Sequence variants of a minibinder against precorrin-2 dehydrogenase

The target is a bacterial precorrin-2 dehydrogenase.

Target sequence: MTLLPISINVSGRLVTIVGGGGVARRKCLSLLEAGARVTVVAPRLDERLMKLADEGAICLAQRPYADGDLAGSVLAYAATDDPAVNRAVAEEAHNRGIPVDVTDDPERGSFTSPAVLRRGDLVIAVSTGGGAPGFAARVRDDIAEIIGQEYAETLLILGAIREKLLTASKNAAYNKHILHDLSAAPLPEMVRSRNFEELDRTLARIAGPDFTLENLGFGRKDSP

Starting binder sequence: DGDDVENPTPASLTMLVQGLLRKAQKDKGFFKRNRHAIRAKFMKYYEQAKEDGDKKMAAKMKKLIDAVSKNSTQAFIDGLKAALKKAAEES

Predicted starting complex, target first:
Amino acid sequence: MTLLPISINVSGRLVTIVGGGGVARRKCLSLLEAGARVTVVAPRLDERLMKLADEGAICLAQRPYADGDLAGSVLAYAATDDPAVNRAVAEEAHNRGIPVDVTDDPERGSFTSPAVLRRGDLVIAVSTGGGAPGFAARVRDDIAEIIGQEYAETLLILGAIREKLLTASKNAAYNKHILHDLSAAPLPEMVRSRNFEELDRTLARIAGPDFTLENLGFGRKDSP
Amino acid sequence: DGDDVENPTPASLTMLVQGLLRKAQKDKGFFKRNRHAIRAKFMKYYEQAKEDGDKKMAAKMKKLIDAVSKNSTQAFIDGLKAALKKAAEES
Repeated sequence: MTLLPISINVSGRLVTIVGGGGVARRKCLSLLEAGARVTVVAPRLDERLMKLADEGAICLAQRPYADGDLAGSVLAYAATDDPAVNRAVAEEAHNRGIPVDVTDDPERGSFTSPAVLRRGDLVIAVSTGGGAPGFAARVRDDIAEIIGQEYAETLLILGAIREKLLTASKNAAYNKHILHDLSAAPLPEMVRSRNFEELDRTLARIAGPDFTLENLGFGRKDSP
Repeated sequence: DGDDVENPTPASLTMLVQGLLRKAQKDKGFFKRNRHAIRAKFMKYYEQAKEDGDKKMAAKMKKLIDAVSKNSTQAFIDGLKAALKKAAEES
């Protein structure tokens, strides 16, 4: 099947997960990181899900799924070990027009979970259209060998520069030009090699002498 | 499945913590608005470290998770500062 790649903003929106095991927990954590309001429905629940509910992070319905449980959701997950329950969740989701991920039977769902590599806010998603999920994970792992944590660090640095420019600068066009030039510079390579003297020189040359790792709040006593 | 792969290093974690600390000190409401997302990110790092057998990273993440769980901006700030102090001692 052919799938359309999208990025969806679920912040503040209700997402319902039917299932209480390890799969449900992992989906729950990713949805919480994205700012979703998460409800979990299952008769038995992973201890860490129970703790999240005790802390007010999620809502739990500790009972079997019942028709109607998806009401108000913008996405749904059928993540139980019972295929009959997963089918019932998929049927309600389709009847309501809610996109649903059906873990044990992707053909019954309307979206799937790709293999994901995260480097801070950088997200790389690999999908094979459902035909070779193990191969998608291998491709994601191959990319992980090339795109390392220096990209996470670089994005934190660029974010801090952007904040400093917006606070201090009177010239929006000049700031846009600076951010463009910084994005084109080999900053990830400098971070990877821990060449922070060259990094500071590059930031200062492009953005001005006040733009150093220390002044951006990433200072170190000796070295990173 | 859709499991995320996140393999933070001590250096990348230090920079993340520095950024979070700056935001929490600058904006009194930052922690309250974001605590569940921050906790989830730290929990994902903790689970990855456990799967990788990285005992040092798992211990660091558990301390950060504990700081979030105290549900206090000051406790969160204190926890981030403690993590940065320990990172400096290990470098």

All structures here, and the effect of every sequence change, are computed predictions rather than measurements.

Does V5Y compromise binding? No, predicted binding is about the same. The binder's Val5 forms backbone hydrogen bonds with target Val116 and Arg118 and rests against Leu117 and Arg140. Tyrosine leaves that site for target Arg26, and the contacts do not explain why this costs so little. The template, meaning the best design so far, remains the starting sequence.

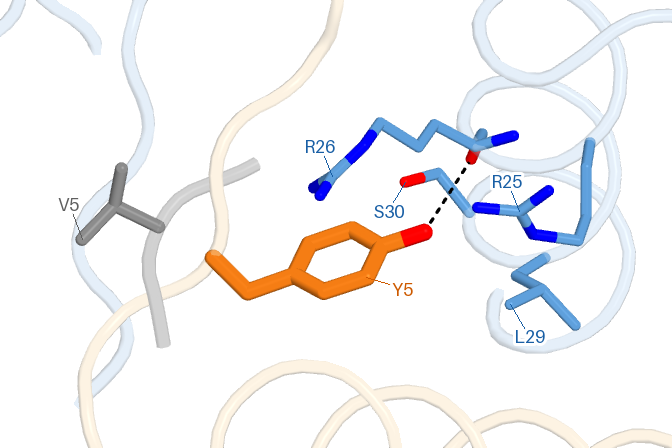
V5Y near target Arg26 and Ser30, with the old binder overlaid on the new pose, the old side chain gray, the new one orange and target residues blue. Each close-up shows one of several predicted models, with close polar atoms joined by dashes; some don't hold up in repeat predictions, and the text doesn't count them.

Does the S12N/M15K/E47D variant bind less or more avidly than the template? Less avidly, in the prediction, so it is dropped. Binder Asn12 lacks serine's hydrogen bond to target Gln149. Binder Lys15 gains a salt bridge to target Glu153 but gives up methionine's contact with Ile157 and Phe218, while binder Asp47 preserves the existing salt bridges. Lost hydrophobic contact is a plausible cause, though no replacement is tested alone.

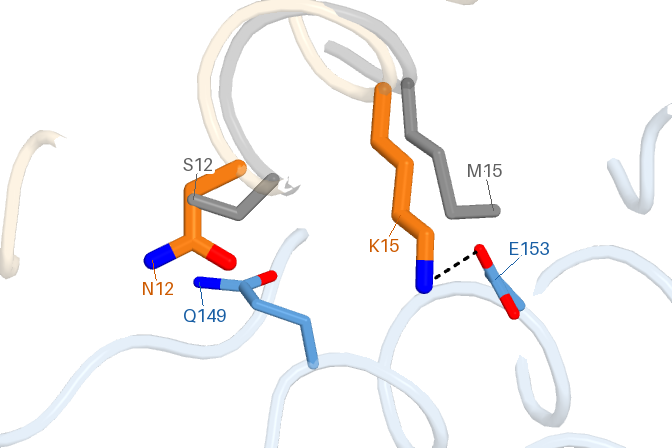
M15K and S12N beside target Gln149 and Glu153, with the old binder overlaid.

After A11I/M15L/A40R, how well does this binder bind? It is predicted to bind far less well, and the template stays. The variant cannot be placed reliably on the target. In the template, binder Ala40 sits against target Leu29, Leu32 and Glu33, where arginine may be too bulky, but the replacements in the first helix could also contribute.

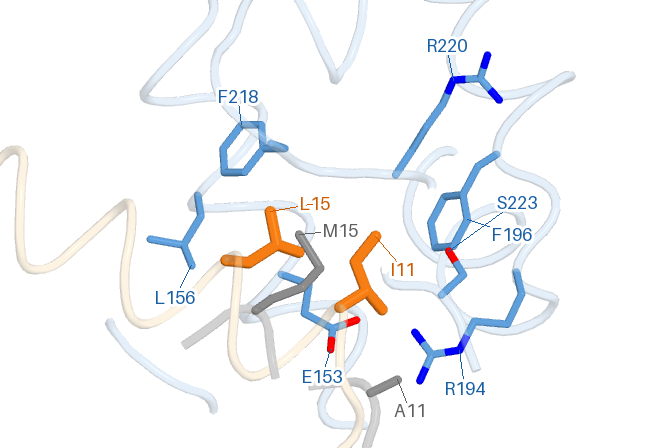
M15L and A11I with target Glu153, Arg194 and Phe218.

Is binding compromised by D4E? No, it is predicted to strengthen, and this variant becomes the template. In the binder's opening loop, either acid hydrogen-bonds to target Ser30, touches Val116 and forms a salt bridge with Arg118. The longer glutamate may reach these partners more comfortably. It also avoids the like charge of target Glu33 here, although that relief does not hold in every model with glutamate.

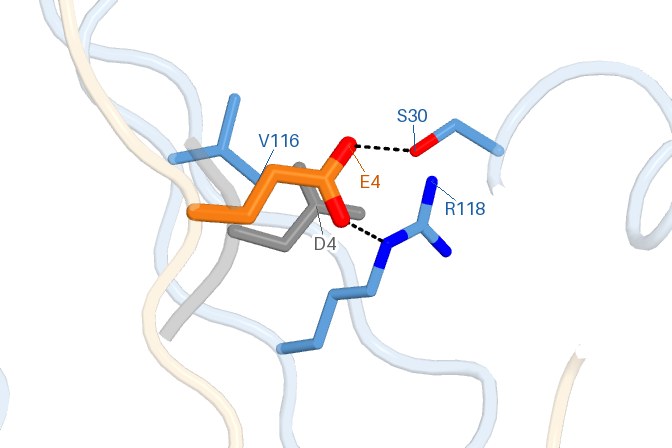
D4E among target Ser30, Val116 and Arg118.

Is the E4S variant a less or more avid binder than the template? Far less avid, by prediction, and it is set aside. Serine loses glutamate's links to target Ser30, Val116 and Arg118 and lies against Arg140 instead. Binder Asp3 and Val5 also lose their backbone pairing with target Val116, suggesting that the acid holds the loop in register.

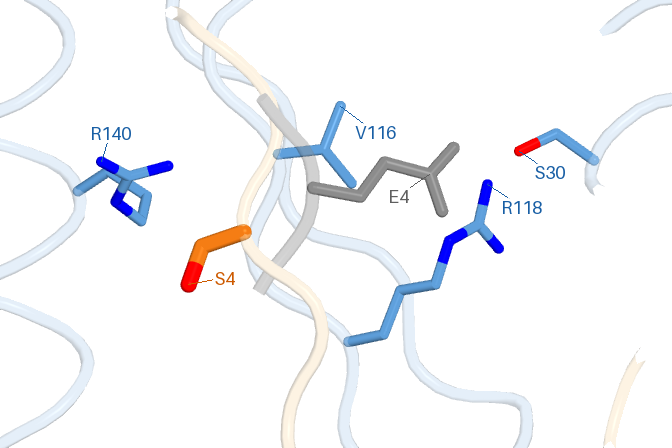
E4S with target Ser30, Arg118 and Arg140.

How well does the binder hold on after D1G? About as well as before, the prediction says, so the template is unchanged. Binder Asp1 forms a salt bridge with target Lys27 but also lies near the negative Asp101. Glycine removes attraction and repulsion together, and only grazes the target.

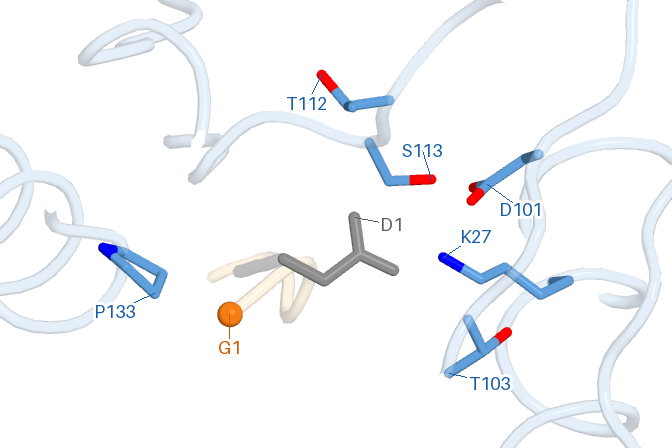
D1G near target Lys27, Asp101 and Ser113.

Does R39M weaken binding? No, modelled binding is intact, though without a gain the template stands. In the binder's second helix, methionine still touches target Glu55 but cannot form arginine's salt bridge. Binder Arg35 takes up that pairing, which may compensate.

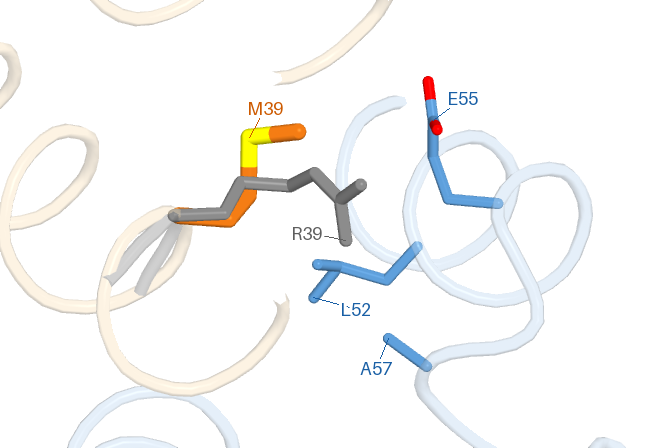
R39M beside target Leu52, Glu55 and Ala57.

Does the E6D variant bind the target less or more avidly than the template? More avidly, as computed, and it becomes the new template. Both acids lie against target Arg118 and near Glu33. Elsewhere, binder Arg22 gains contact with target Gly217 and loses its salt bridge to Glu163. These contacts do not clearly explain the gain.

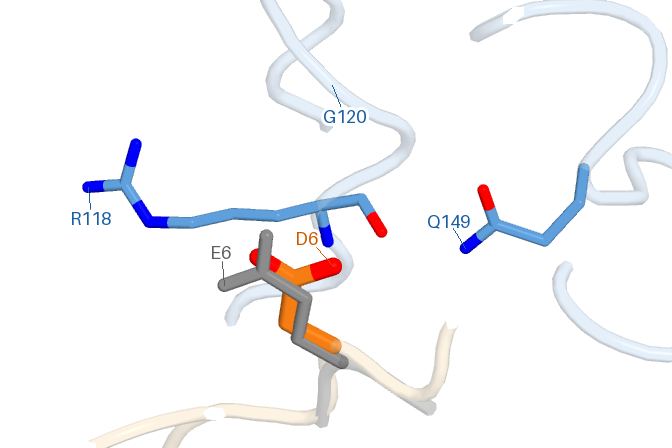
E6D with target Arg118, Gly120 and Gln149.

After V5Q/R22I/K23N, how well does the design bind? Less well, by prediction, so the replacements are discarded. Binder Gln5 keeps the backbone pairing but loses contact with target Leu117. Binder Ile22 cannot make arginine's hydrogen bond to the backbone of target Leu216, and binder Asn23 loses a marginal contact with target Glu163. Their separate effects cannot be told apart.

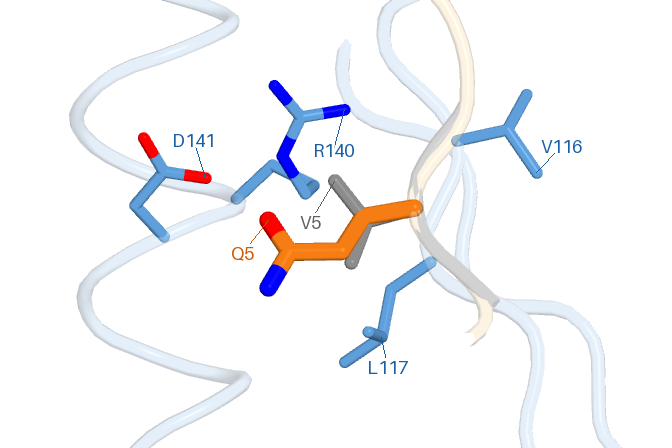
V5Q among target Val116, Leu117 and Arg140.

Does D1G compromise binding now that the template carries Asp6? No, predicted binding is again about level, and the template is kept. This time binder Asp1 has a salt bridge with target Arg26, while glycine finds no lasting partner. That bridge appears dispensable.

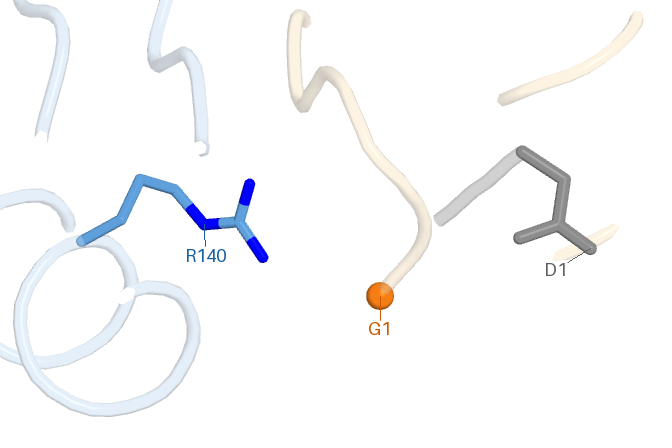
D1G near target Arg140, with the old binder overlaid.

Will the V5N variant bind less or more avidly than the template? It is expected to bind less avidly, so valine stays. Asparagine retains valine's contacts and adds hydrogen bonds to target Arg119 and Asp141. However, binder Asn7 loses its hydrogen bond to target Arg119, and binder Ser12 its bond to target Gln149. The new bonds may not repay those losses and the cost of taking an amide out of water.

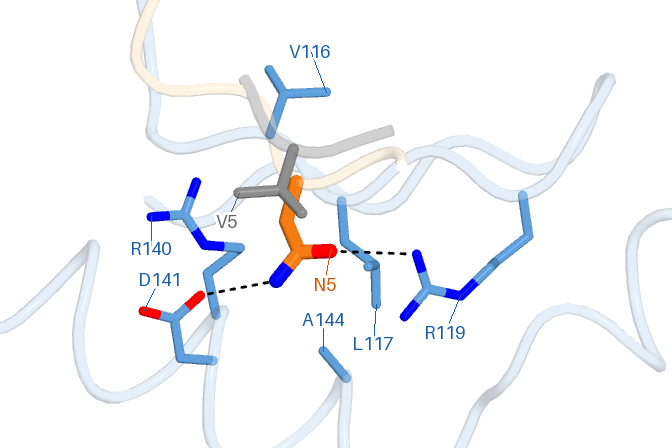
V5N with target Leu117, Arg119 and Asp141.

With R39L in place, how well does the binder bind? About as well as before in the model, and the template does not change. Leucine lies against target Leu52 and Glu55. As with methionine, binder Arg35 supplies the salt bridge to target Glu55, perhaps covering the loss.

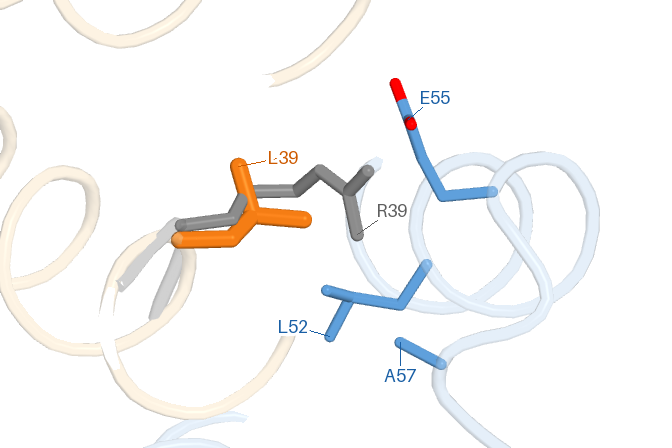
R39L beside target Leu52, Glu55 and Ala57.

Is binding weakened by D1S? No, computed binding is much the same, leaving the template as it is. Serine gives up the salt bridge to target Arg26 and makes no stable contact, again suggesting that the binder's first residue matters little.

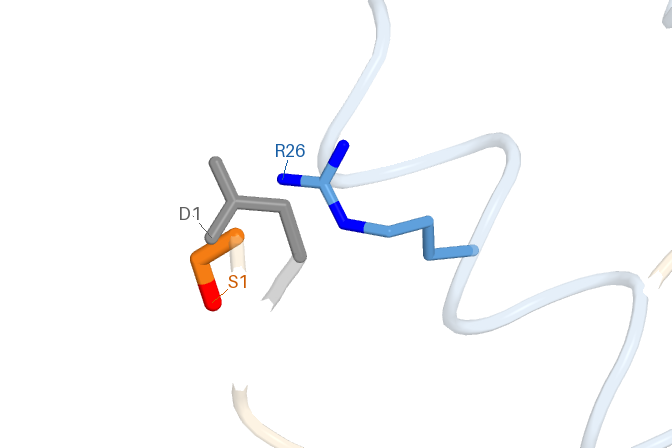
D1S near target Arg26.

Does the D1G/G19T/Y46E variant bind less or more avidly than the template? More avidly, according to the prediction, and all three replacements are carried forward. Binder Thr19 reaches target Leu156, where glycine offered no side chain. Binder Glu46 forms a salt bridge with target Arg48, which tyrosine only brushed. Because D1G alone is neutral, the gain probably involves G19T, Y46E or both.

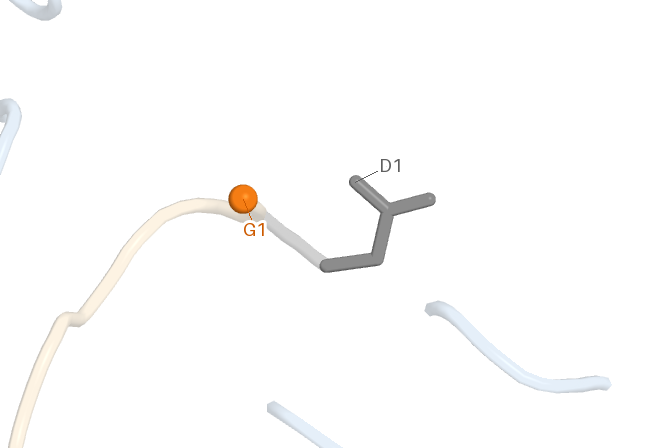
D1G with the old binder overlaid and no target residue close enough to draw.

After N7Y, how well does this binder bind? Predicted binding is weaker, so asparagine is retained. Tyrosine keeps the backbone hydrogen bond to target Gln149 but loses the bond to Arg119. Binder Asp3 and Glu4 lose hydrogen bonds too, so the large ring may unsettle the opening loop.

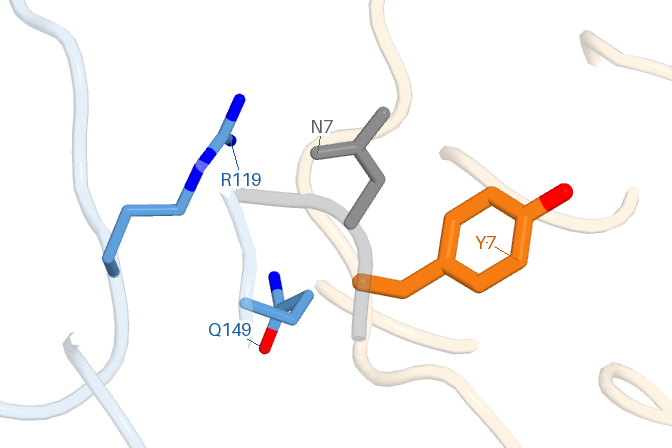
N7Y beside target Arg119 and Gln149.

Does R35M/R39K/E46V compromise binding? Yes, severely in the prediction, and the variant is dropped. Binder Lys39 keeps a salt bridge with target Glu55, and binder Met35 loses only a faint contact. Binder Val46 cannot pair with target Arg48, which now has the binder's positive Lys50 nearby, and binder Arg22 and His36 lose hydrogen bonds to the target backbone. Removing the acid may matter, but its effect is not isolated.

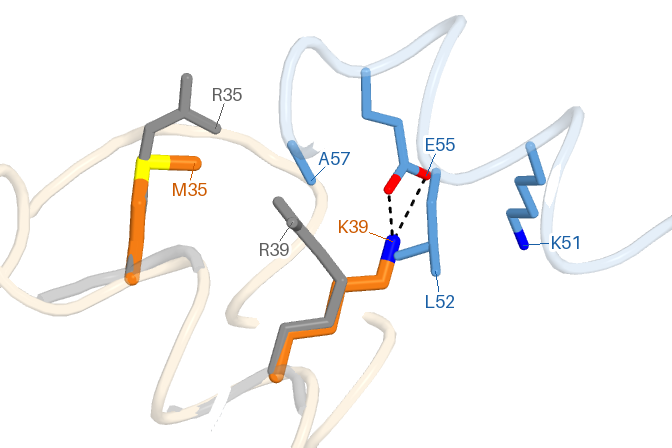
R39K and R35M near target Lys51 and Glu55.

Is the S12T/K63R/S91N variant less or more avid than the template? About equally avid, as modelled, so it is not adopted. Binder Thr12 still lies against target Gln149 and Glu153, with its hydrogen bonding shifted to the latter. Binder Arg63 and Asn91 make no lasting contact with the target.

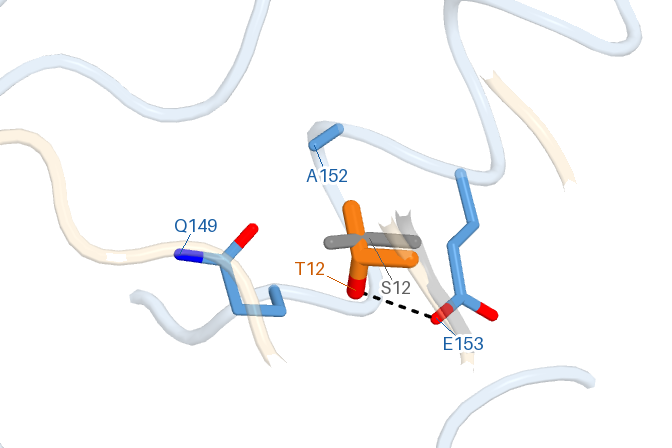
S12T with target Gln149, Ala152 and Glu153.

How well does the binder bind after E4K/V5I/E47R? Far less well, by prediction, and the template stands. Binder Lys4 leaves target Arg118 for Asp141, binder Ile5 lacks valine's backbone pairing, and binder Arg47 faces target Arg25 with a like charge where glutamate bridged to Arg25 and Arg48. The charge reversals are plausible causes, though no single replacement can be blamed.

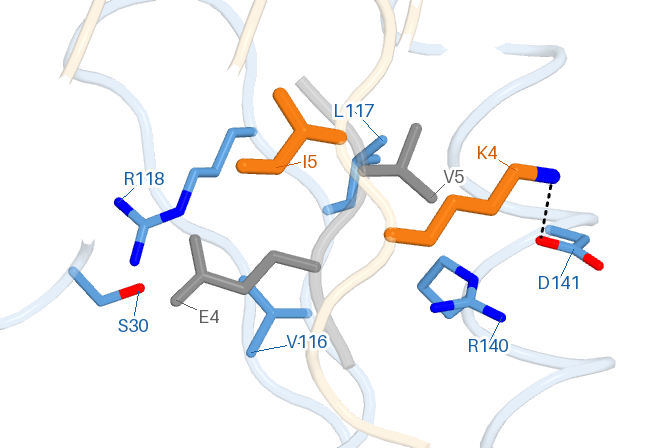
E4K and V5I among target Val116, Arg118, Arg140 and Asp141.

The best design overall carries D1G/D4E/E6D/G19T/Y46E and is predicted to bind far better than the starting one.

Its sequence: GGDEVDNPTPASLTMLVQTLLRKAQKDKGFFKRNRHAIRAKFMKYEEQAKEDGDKKMAAKMKKLIDAVSKNSTQAFIDGLKAALKKAAEES

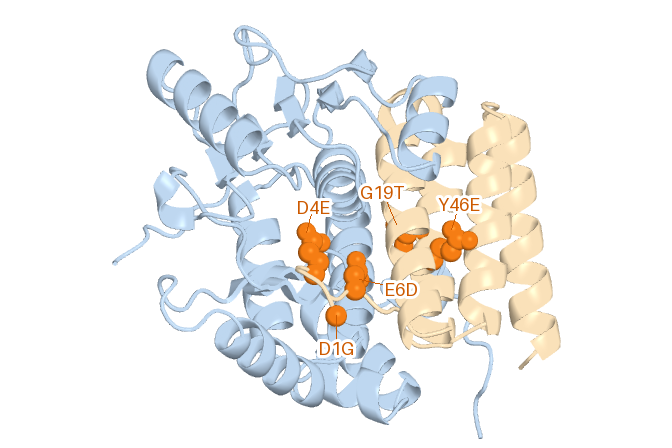
The final complex, with the target pale blue, the binder pale orange and side chains that differ from the start as orange spheres.

The predictions favor a binder whose opening loop pairs, backbone to backbone, with the target strand at Val116 and Arg118. Binder position 4 does best with an acid facing target Arg118 and Ser30, glutamate ahead of aspartate and serine far behind. Valine suits position 5, where tyrosine is tolerated and asparagine does worse despite extra hydrogen bonds. Aspartate is preferred to glutamate at position 6, and asparagine to tyrosine at 7.

In the first helix, the favored design has a small hydroxyl side chain at position 12 beside target Gln149 and Glu153, methionine at 15 against Ile157 and Phe218, threonine at 19 against Leu156, and arginine at 22 reaching Glu163 and Leu216. In the second, it has alanine at 40 against target Leu29 and Leu32, and acids at 46 and 47 facing the patch formed by Arg25 and Arg48. These helix preferences rest on combined replacements and are less certain. Binder positions 1 and 39 tolerate the single replacements tried. Above all, the predictions argue against disturbing the loop's acidic anchor and, more tentatively, against crowding position 40 or removing or reversing the negative charges that face the target's arginines.